A protein surface that mixes carboxylates with exposed aromatic rings asks two things of an antibody: polar partners for the charges and nonpolar cover for the rings. The site considered here, on an IPExxxVDY family protein from a Cyclobacteriaceae bacterium, posed this problem for an antibody Fv. All structures were predicted, and all outcomes were computed from the modelled interfaces rather than measured.

Target sequence, possibly a single domain: MSKKKLEVEVGVEAAVIGVVSSLKDYKLAWKINQVFKIELILDEDLVISMANNTNVIVSNYCYQTDFLKINLIRNKGMDQTKATYLVPELPQIDFFMLITGEEFFMDVEEAVSKLKELEGVSFVQLIDISKLKSKDNFIF

Starting Fv: VH: QVQLVQSGAEVKKPGSSVKVSCKASGGTFSKYYISWVRQAPGQGLEWMGGILSIRGTTNYAQKFQGRVTITADESTSTAYMELSSLRSEDTAVYYCARGLRPGYSFYFAYWGRGTLVTVSS VL: DIQMTQSPSTLSASVGDRVTITCRASEGSLSPVAWYQQKPGKAPKLLIYKNKILQSGVPSRFSGSRSGTEFTLTISSLQPDDFATYYCQQRSNPSVTFGGGTKVEIK

Computed backbone of the complex, before any changes:
């Protein structure tokens, strides 16, 4: 089974936006595509190795250009037998939007504002990655 | 120290081509995006395009697509901009510019002194 | 392409004045802007990137902000060295667009 590891290229920065929404992955991706004028496409699931020797498998939508990569990543793992999370300290967040690359393409404050306006999105928060115990799960 | 050293001024006839060079120092050449920006006399700044060698990426402003070719030679740390089918309105100062650092390609922190290209009969 | 309309095109001011220069994007954009200063016969100089971050060596009297499609450069107390032309710049993939410029002249 192929594993997809979340990677940040040398000389790029990352931003993480938390999104609370009951929308399905594909519906949220579609709404983001319409408003952001991008093309998030379902990609291979992300398999993240946790510090306790377990794996969390989450869905991943991706849009990539020469200078910008955007991922829409589900927080809750696919394991039906137990609750697993990409970011266990934030179980209330349904999705993360990860923006990597040249941040000048994406004004993160403006992105948060537009996400808050989407129908079916109840809460949006810019996440300070440096304060997360699980920050390595975004691998930067 | 980052330095961008451009080739000297040129006088060209309409219909010809010009190739301006930009030699960069300070850092690993291939990691930095090099842009070309021109400024006609008394006018504003106009981005023409640029190149990022490490990714093999070249971008062109739509206005110049088909007339401009941007290349780089990593062995000499030199970027080139060639503009063909020159017209009198192509008379301008042509600048090369480098991004602030990798991942900040379009914040032009370093500029050459400019190369005046005059197109006249 | 996003068009950047910069205003005013020319501004007369005295030393000590508060100066505000505005760029407006033609449509909603998720890209931040940069601001450049240019003096006659010289290459442009980067002042501000990512809307509000000052480039190294730029005096703190310069600041930048964004509200929706409107971007502002402010000089809190104009100094003699600040008489120059100012350009905003935004990226709209695959393009880079500069505003038309604002010439700040001595009153």
């Amino acid at each position: 089974m192929s594993k997809k590891k979340l990677e940040v290229e040398v000389g790029v920065e990352a931003a993480v936006i938390g999104v609370v929404s009951s929308l399905k992955d594909y519906k949220l991706a579609w709404k983001i595509n319409q408003v952001f004028k991008i093309e998030l496409i379902l990609d291979e699931d992300l398999v993240i190795s946790m510090a306790n020797n377990t794996n969390v498998i989450v869905s991943n939508y991706c849009y990539q250009t020469d200078f910008l990569k955007i991922n829409l990543i589900r927080n809750k793992g696919m394991d039906q037998t137990k609750a697993t999370y990409l970011v266990p300290e934030l179980p209330q967040i349904d999705f993360f939007m990860l923006i990597t690359g040249e941040e000048f393409f994406m004004d993160v404050e403006e992105a948060v504002s537009k996400l808050k306006e989407l129908e079916g999105v109840s809460f949006v928060q810019l996440i300070d990655i440096s304060k997360l115990k699980s920050k390595d799960n975004f691998i930067f | 120290q980052v330095q961008l050293v451009q080739s000297g001024a040129e006088v060209k006839k309409p219909g010809s081509s010009v190739k301006v060079s930009c030699k960069a120092s300070g850092g690993t050449f291939s990691k930095y995006y090099i842009s070309w920006v021109r400024q006609a006399p008394g006018q504003g700044l106009e981005w023409m395009g640029g190149i990022l060698s490490i990714r093999g990426t070249t971008n062109y402003a739509q206005k110049f697509q088909g007339r401009v070719t941007i290349t780089a030679d990593e062995s000499t740390s030199t970027a080139y901009m060639e503009l063909s089918s020159l017209r009198s309105e192509d008379t301008a100062v042509y600048y090369c510019a480098r991004g602030l650092r990798p991942g900040y390609s379009f914040y032009f922190a370093y500029w050459g002194r400019g190369t005046l290209v005059t197109v006249s009969s | 392409d996003i068009q950047m309309t910069q205003s005013p095109s020319t501004l007369s001011a005295s030393v000590g004045d508060r100066v505000t220069i505005t760029c407006r994007a033609s449509e909603g954009s998720l890209s931040p802007v940069a601001w450049y200063q240019q003096k006659p016969g010289k290459a442009p100089k980067l002042l501000i990137y990512k809307n509000k971050i000052l480039q190294s060596g730029v005096p703190s009297r310069f600041s930048g902000s964004r509200s929706g499609t409107e971007f502002t450069l402010t000089i809190s107390s104009l100094q003699p060295d600040d008489f120059a032309t100012y350009y905003c710049q935004q990226r709209s993939n695959p393009s880079v667009t500069f505003g038309g410029g604002t010439k700040v002249e001595i009153k």

Numbering is sequential along each chain. Binder residues carry the prefix VH or VL, and all others belong to the target. In the starting model, VH Tyr33 and VH Phe106 lay against Phe67, while VL Lys50, VL Lys52 and VL Arg66 formed salt bridges with target carboxylates. Each candidate was built on, and compared with, the best design so far, termed the baseline.

## Candidate 1: VH G103H

The replacement VH G103H, in CDR-H3, underperformed the baseline in silico and was dropped. The glycine had only grazed Gly11 and Glu102, and the variant could not be placed reliably. The loop may have needed the small size or backbone freedom of glycine.

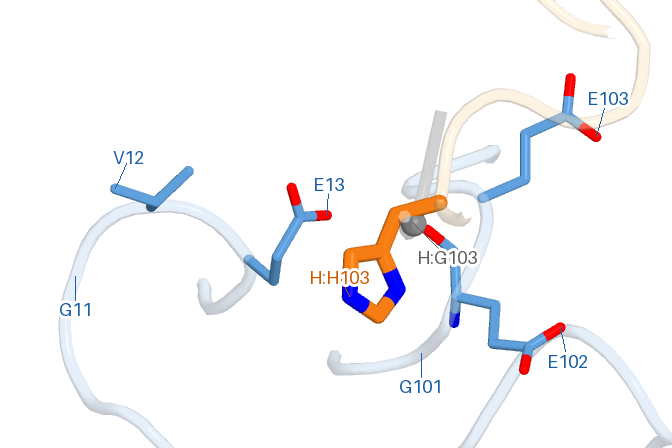
VH G103H near Gly11, Glu13 and Glu102, with the old residue in gray, the new in orange and the target's in blue. Each close-up shows one of several predicted models, with close polar atoms joined by dashes; the discussion ignores those that don't recur across predictions.

## Candidate 2: VH Y104E and F106Y

Combining VH Y104E and VH F106Y in CDR-H3 underperformed by a large margin. VH Tyr104 had hydrogen-bonded to Glu13, and VH Phe106 had rested on Phe67. No dependable pose emerged. Repulsion between the new glutamate and Glu13 was plausible, but could not be separated from the effect of the added hydroxyl.

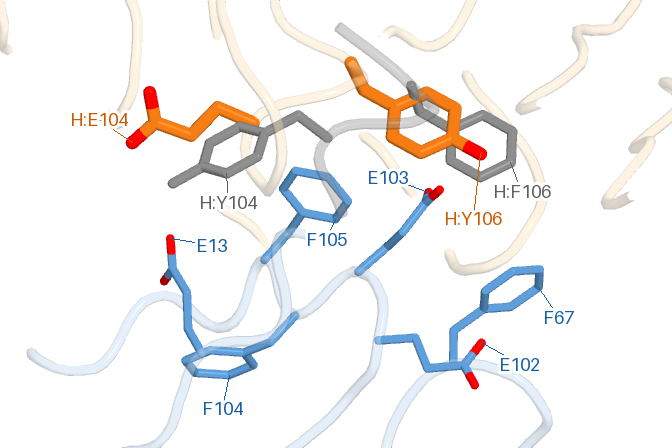
VH Y104E and F106Y with Glu13, Phe67 and Phe105.

## Candidate 3: VH P102Q

VH P102Q performed about as well as the baseline and was not kept. Proline at this CDR-H3 position had brushed Gly11, and glutamine made similarly marginal contact with Val10 and Gly11. Elsewhere, VH Arg101 gained a salt bridge to Glu103, while VH Arg55 lost its hydrogen bond to the Asp66 backbone.

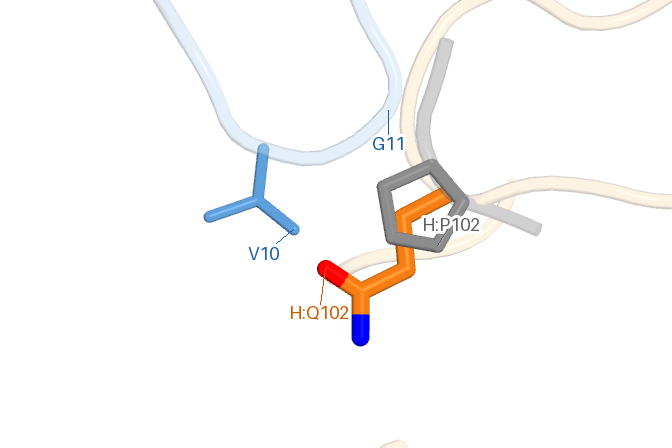
VH P102Q beside Val10 and Gly11.

## Candidate 4: VH T57K and R101S

Together, VH T57K and VH R101S made little difference, and the baseline stood. The CDR-H2 lysine kept threonine's contact with Asp66 and hydrogen-bonded to its backbone, but VH Arg55 lost its bond there, suggesting an even exchange. Neither residue at VH position 101 engaged the target steadily.

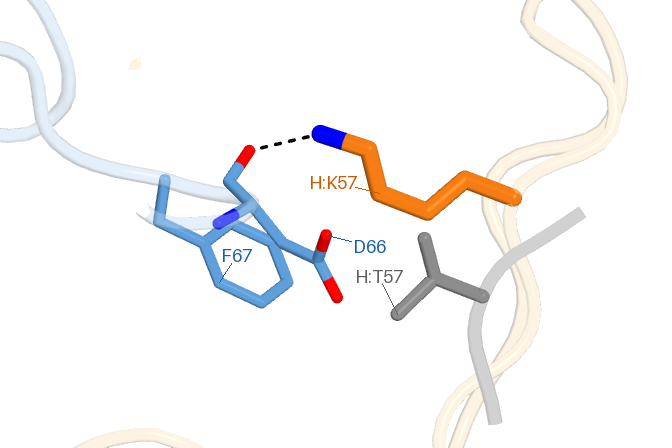
VH T57K beside Asp66 and Phe67.

## Candidate 5: VL L30K and R91K

The candidate carrying VL L30K and VL R91K greatly underperformed. In CDR-L1, VL Leu30 had nestled against Phe36, Met106, Glu110 and Lys114, with a main-chain hydrogen bond to Asp107. In CDR-L3, VL Arg91 had leaned on Phe67 and Phe105. A charge probably suited the leucine's partly nonpolar niche poorly, although the new pose was uncertain and neither replacement was tested alone.

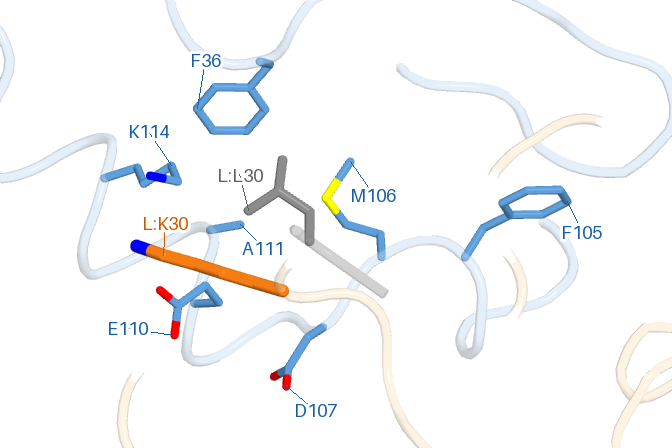
VL L30K, overlaid on the earlier design's pose, with Phe36, Met106 and Lys114.

## Candidate 6: VL N51G

With VL N51G in CDR-L2, the design underperformed the baseline. The asparagine had hydrogen-bonded to Asp107, and the variant gave no trustworthy pose. Glycine may have deprived that aspartate of a partner, loosened the loop, or both.

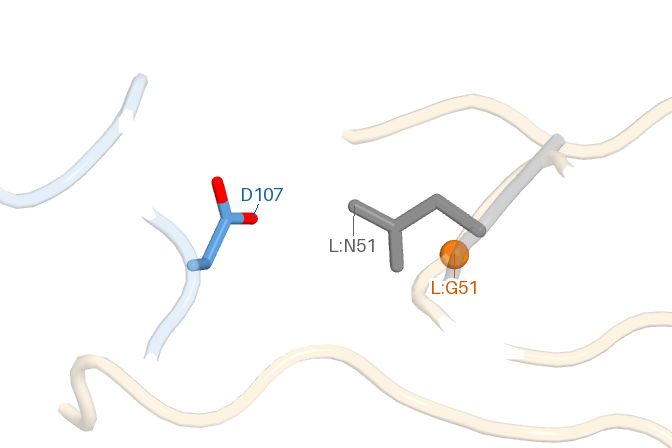
VL N51G beside Asp107.

## Candidate 7: VL L30Y and P32W

Pairing VL L30Y with VL P32W underperformed severely in silico. VL Pro32 had lain along the target loop from Phe104 to Asp107, close to the niche holding VL Leu30. Two bulkier rings and the loss of proline's rigidity may have disturbed this fit, but no reliable pose was available to show how.

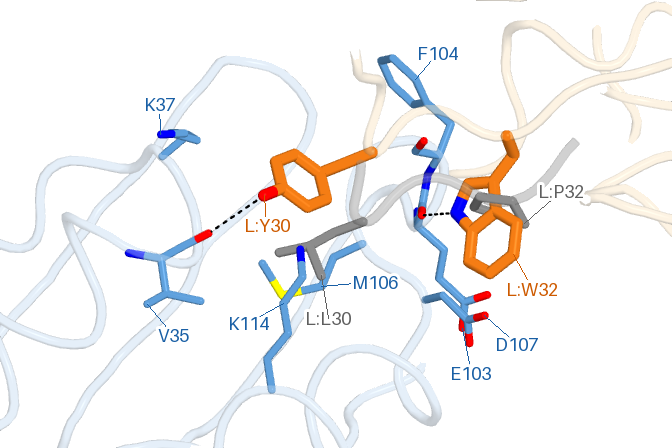
VL L30Y and P32W with Val35, Phe104, Met106 and Asp107.

## Candidate 8: VH Y33F

VH Y33F, in CDR-H1, was on a par with the baseline and was not adopted. Both rings met Phe67, although VL Arg91 lost touch with that residue in the variant. The tyrosine hydroxyl appeared dispensable.

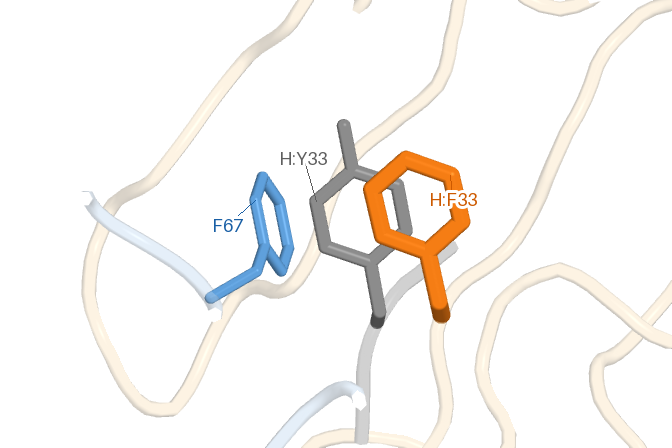
VH Y33F beside Phe67.

## Candidate 9: VL N93E

VL N93E outperformed the starting design in silico and became the baseline. Asparagine at this CDR-L3 position had scarcely reached Thr65, whereas glutamate hydrogen-bonded to it and lay against both Thr65 and Phe67. The longer side chain probably supplied the necessary reach, and a neutral partner could explain why an acid was accepted on an acidic target.

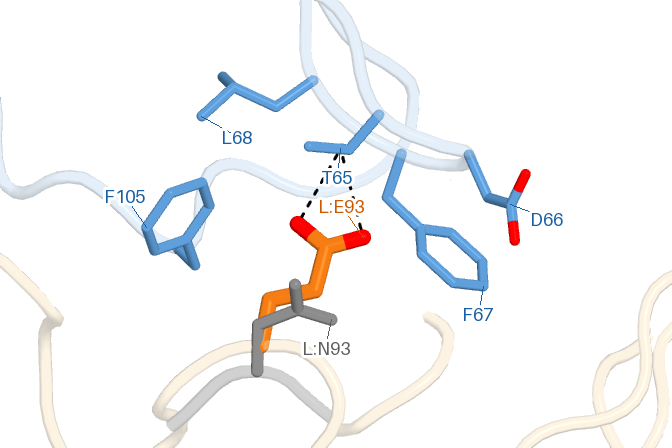
VL N93E with Thr65, Phe67 and Phe105.

## Candidate 10: VH S105K and VL L30G

Introduced together, VH S105K and VL L30G underperformed the new baseline by a wide margin. The CDR-H3 serine had only skimmed Glu103, while the leucine had contacted Phe36, Met106, Glu110, Ala111 and Lys114. Emptying that niche seemed the likelier cause, but the variant had no credible pose and the lysine could also have contributed.

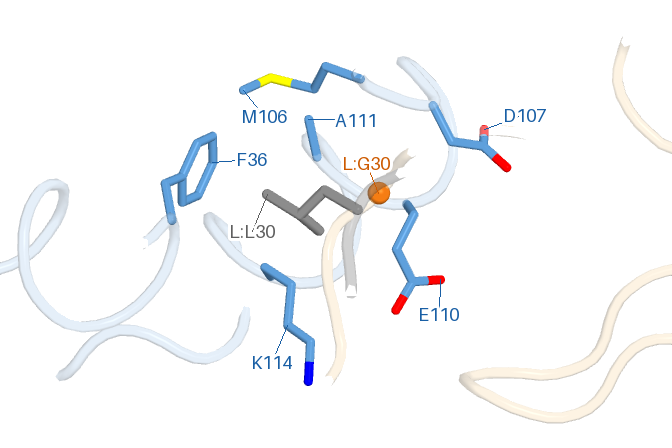
VL L30G, overlaid on the earlier design's pose, with Phe36, Met106 and Ala111.

## Candidate 11: VH P102G

Performance was essentially unchanged by VH P102G, which was set aside. Faint contacts with Val10 and Gly11 gave way to an equally faint one with Glu102. As with glutamine earlier, this suggested that the side chain here mattered little.

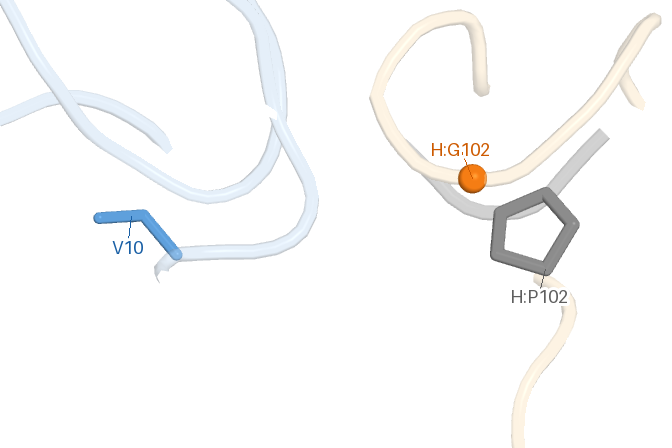
VH P102G near Val10.

## Candidate 12: VH F108A

VH F108A roughly matched the baseline and was not carried forward. Neither side chain at this CDR-H3 position held a steady target contact. Changes elsewhere may have cancelled out: VH Arg101 paired with Glu103, VH Tyr33 left Phe67, and VH Tyr104 traded its Glu13 hydrogen bond for contacts with Phe67 and Glu102.

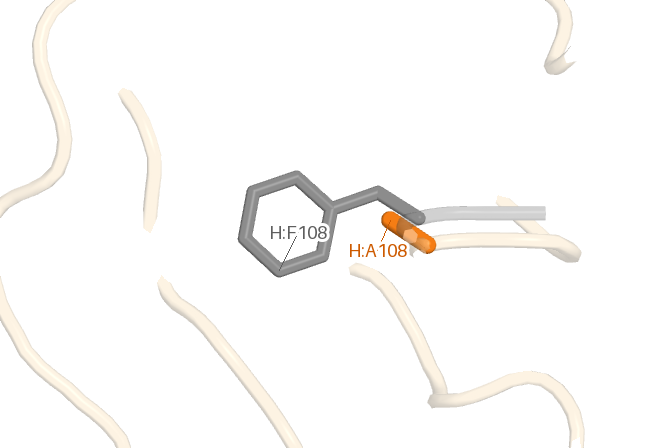
VH F108A, with no target residue near enough to be drawn.

## Candidate 13: VL R91M

The replacement VL R91M outperformed the baseline and was retained. Both side chains rested on Phe105, and VH Tyr104 lost its hydrogen bond to Glu13, so the contacts did not explain the gain. One possibility was that neutral methionine cost less to bury beside the ring than charged arginine.

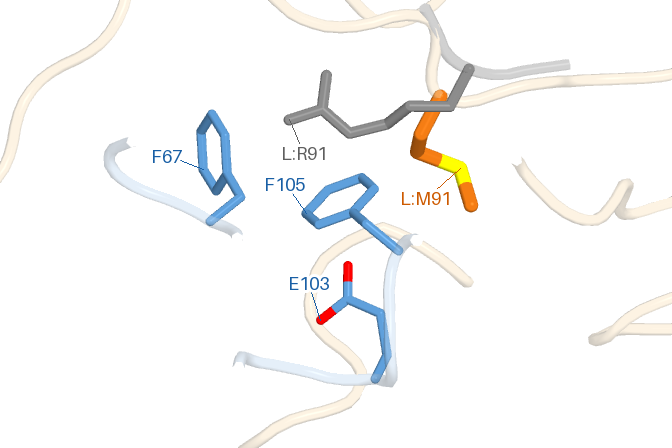
VL R91M with Phe67, Glu103 and Phe105.

## Candidate 14: VH Y33A and VL M91R

VH Y33A combined with the reversion VL M91R underperformed, and both were discarded. Alanine lost the tyrosine's contact with Phe67, and VH Asn59 disengaged from Asp66 and Phe67. New salt bridges, from VL Arg91 to Glu103 and from VH Arg55 to Glu102, evidently did not compensate. Since arginine had already fared worse than methionine, the alanine's own cost remained unclear.

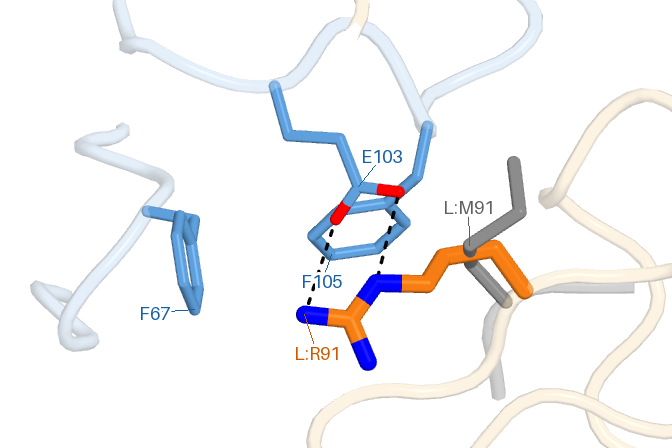
VL M91R with Phe67, Glu103 and Phe105.

## Candidate 15: VH R101G and VL G28W

A candidate with VH R101G and VL G28W outperformed the baseline in silico and took its place. The CDR-L1 glycine had hardly touched Lys114, whereas tryptophan spread over Phe36, Glu110 and Lys114 and hydrogen-bonded to Glu110. An indole offers both a broad nonpolar face and an NH donor, which may have suited these helical residues. VH position 101 had no steady contact before or after, though an effect on CDR-H3 shape could not be excluded.

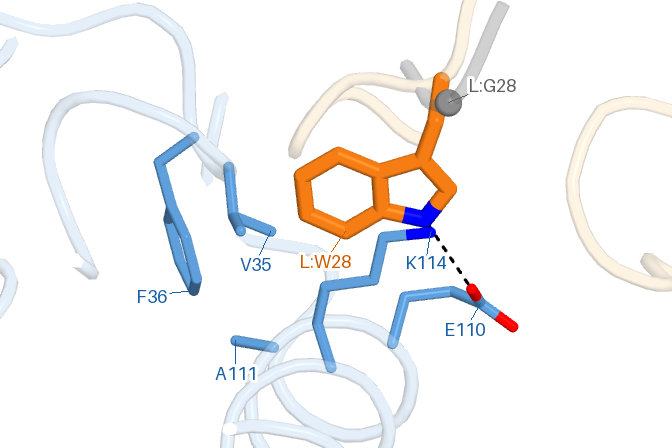
VL G28W with Val35, Phe36, Glu110 and Lys114.

## Candidate 16: VL L30Y and S31Y

VL L30Y and VL S31Y jointly outperformed the baseline, and both were kept. VL Tyr30 preserved the Phe36 contact and the main-chain bond to Asp107, while exchanging Phe105 and Ala111 for Ile38, Leu68 and Met106. VL Tyr31 settled on Phe105, giving up serine's hydrogen bond to the Phe104 backbone. Meanwhile, VH Arg55 switched its salt bridge from Glu9 to Glu102.

Fuller coverage of nonpolar surface was a likely explanation, though neither tyrosine could be credited alone. The result also suggested that candidate 7 had suffered from VL P32W or its different sequence context, rather than from a general intolerance of VL Tyr30.

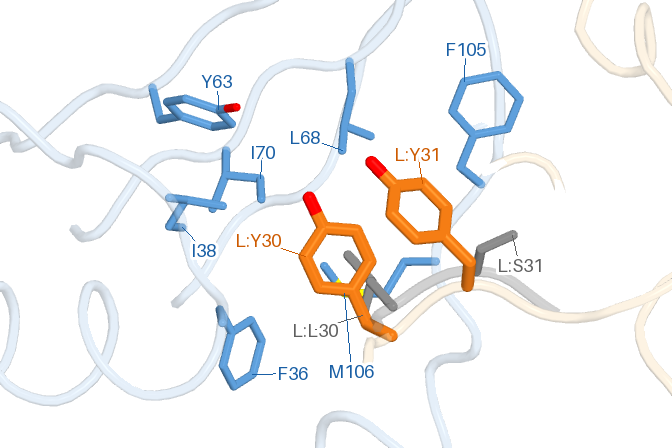
VL L30Y and S31Y with Phe36, Ile38, Leu68, Phe105 and Met106.

## Candidate 17: VH N59L

VH N59L, in CDR-H2, came out about level with the baseline and was not retained. Leucine kept the Phe67 contact but could not reproduce asparagine's hydrogen bond to Asp66. The pose shifted, with VH Tyr33 leaving Phe67 and VH Phe106 moving from Phe67 and Phe105 to Phe104. New CDR-H3 contacts with Val10 and Glu103 may have offset the losses.

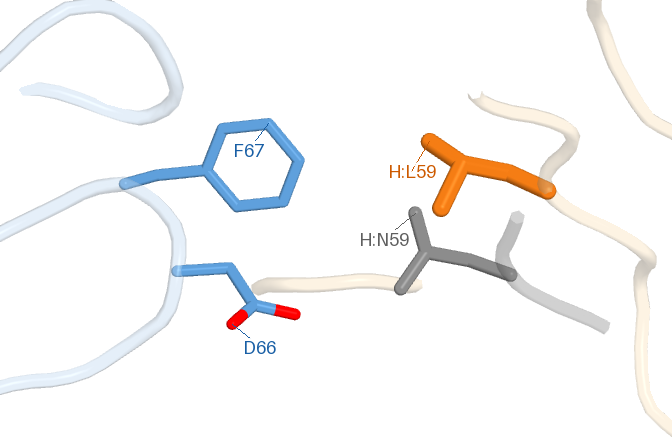
VH N59L beside Asp66 and Phe67.

## The resulting design

Candidate 16 was the best overall and far outperformed the starting Fv in silico, with a confidently predicted interface. It carried VH R101G together with VL G28W, L30Y, S31Y, R91M and N93E.

Final Fv: VH: QVQLVQSGAEVKKPGSSVKVSCKASGGTFSKYYISWVRQAPGQGLEWMGGILSIRGTTNYAQKFQGRVTITADESTSTAYMELSSLRSEDTAVYYCARGLGPGYSFYFAYWGRGTLVTVSS VL: DIQMTQSPSTLSASVGDRVTITCRASEWSYYPVAWYQQKPGKAPKLLIYKNKILQSGVPSRFSGSRSGTEFTLTISSLQPDDFATYYCQQMSEPSVTFGGGTKVEIK

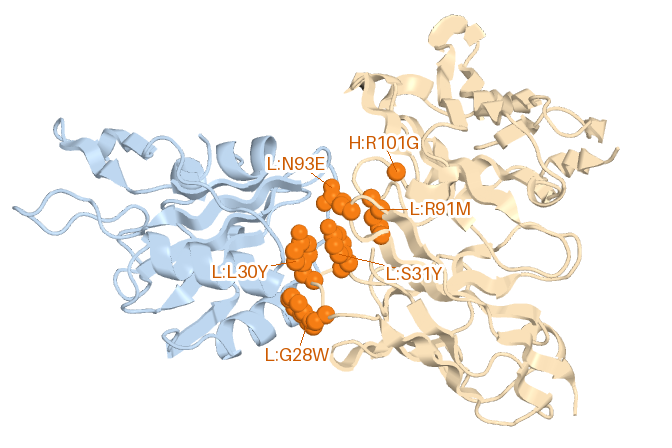
The whole final complex, with the target in pale blue, the binder in pale orange and side chains that differ from the start as orange spheres.

The predictions favored broad nonpolar coverage by the light chain. Aromatic residues at VL positions 28, 30 and 31 together covered Phe36, Phe105 and their neighbours, with VL Pro32 fitting alongside. Methionine was preferred to arginine at VL position 91, beside Phe67 and Phe105, and glutamate to asparagine at VL position 93, where it could reach Thr65. Rings at VH positions 33 and 106 completed the cover of Phe67.

For the acidic residues, the favored model supplied hydrogen-bond donors and cations: VL Asn51 and framework VL Arg66 at Asp107, the same arginine at Glu110, VL Lys52 at Glu109 and VH Arg55 at Glu102. Extra salt bridges did not reliably bring improvement, and VH positions 101, 102 and 108 tolerated the replacements tried. The predictions argued directly against histidine at VH position 103 and glycine at VL position 51. On the weaker evidence of paired replacements, they also disfavored lysine or glycine at VL position 30, tryptophan at VL position 32, and an acid facing Glu13 at VH position 104.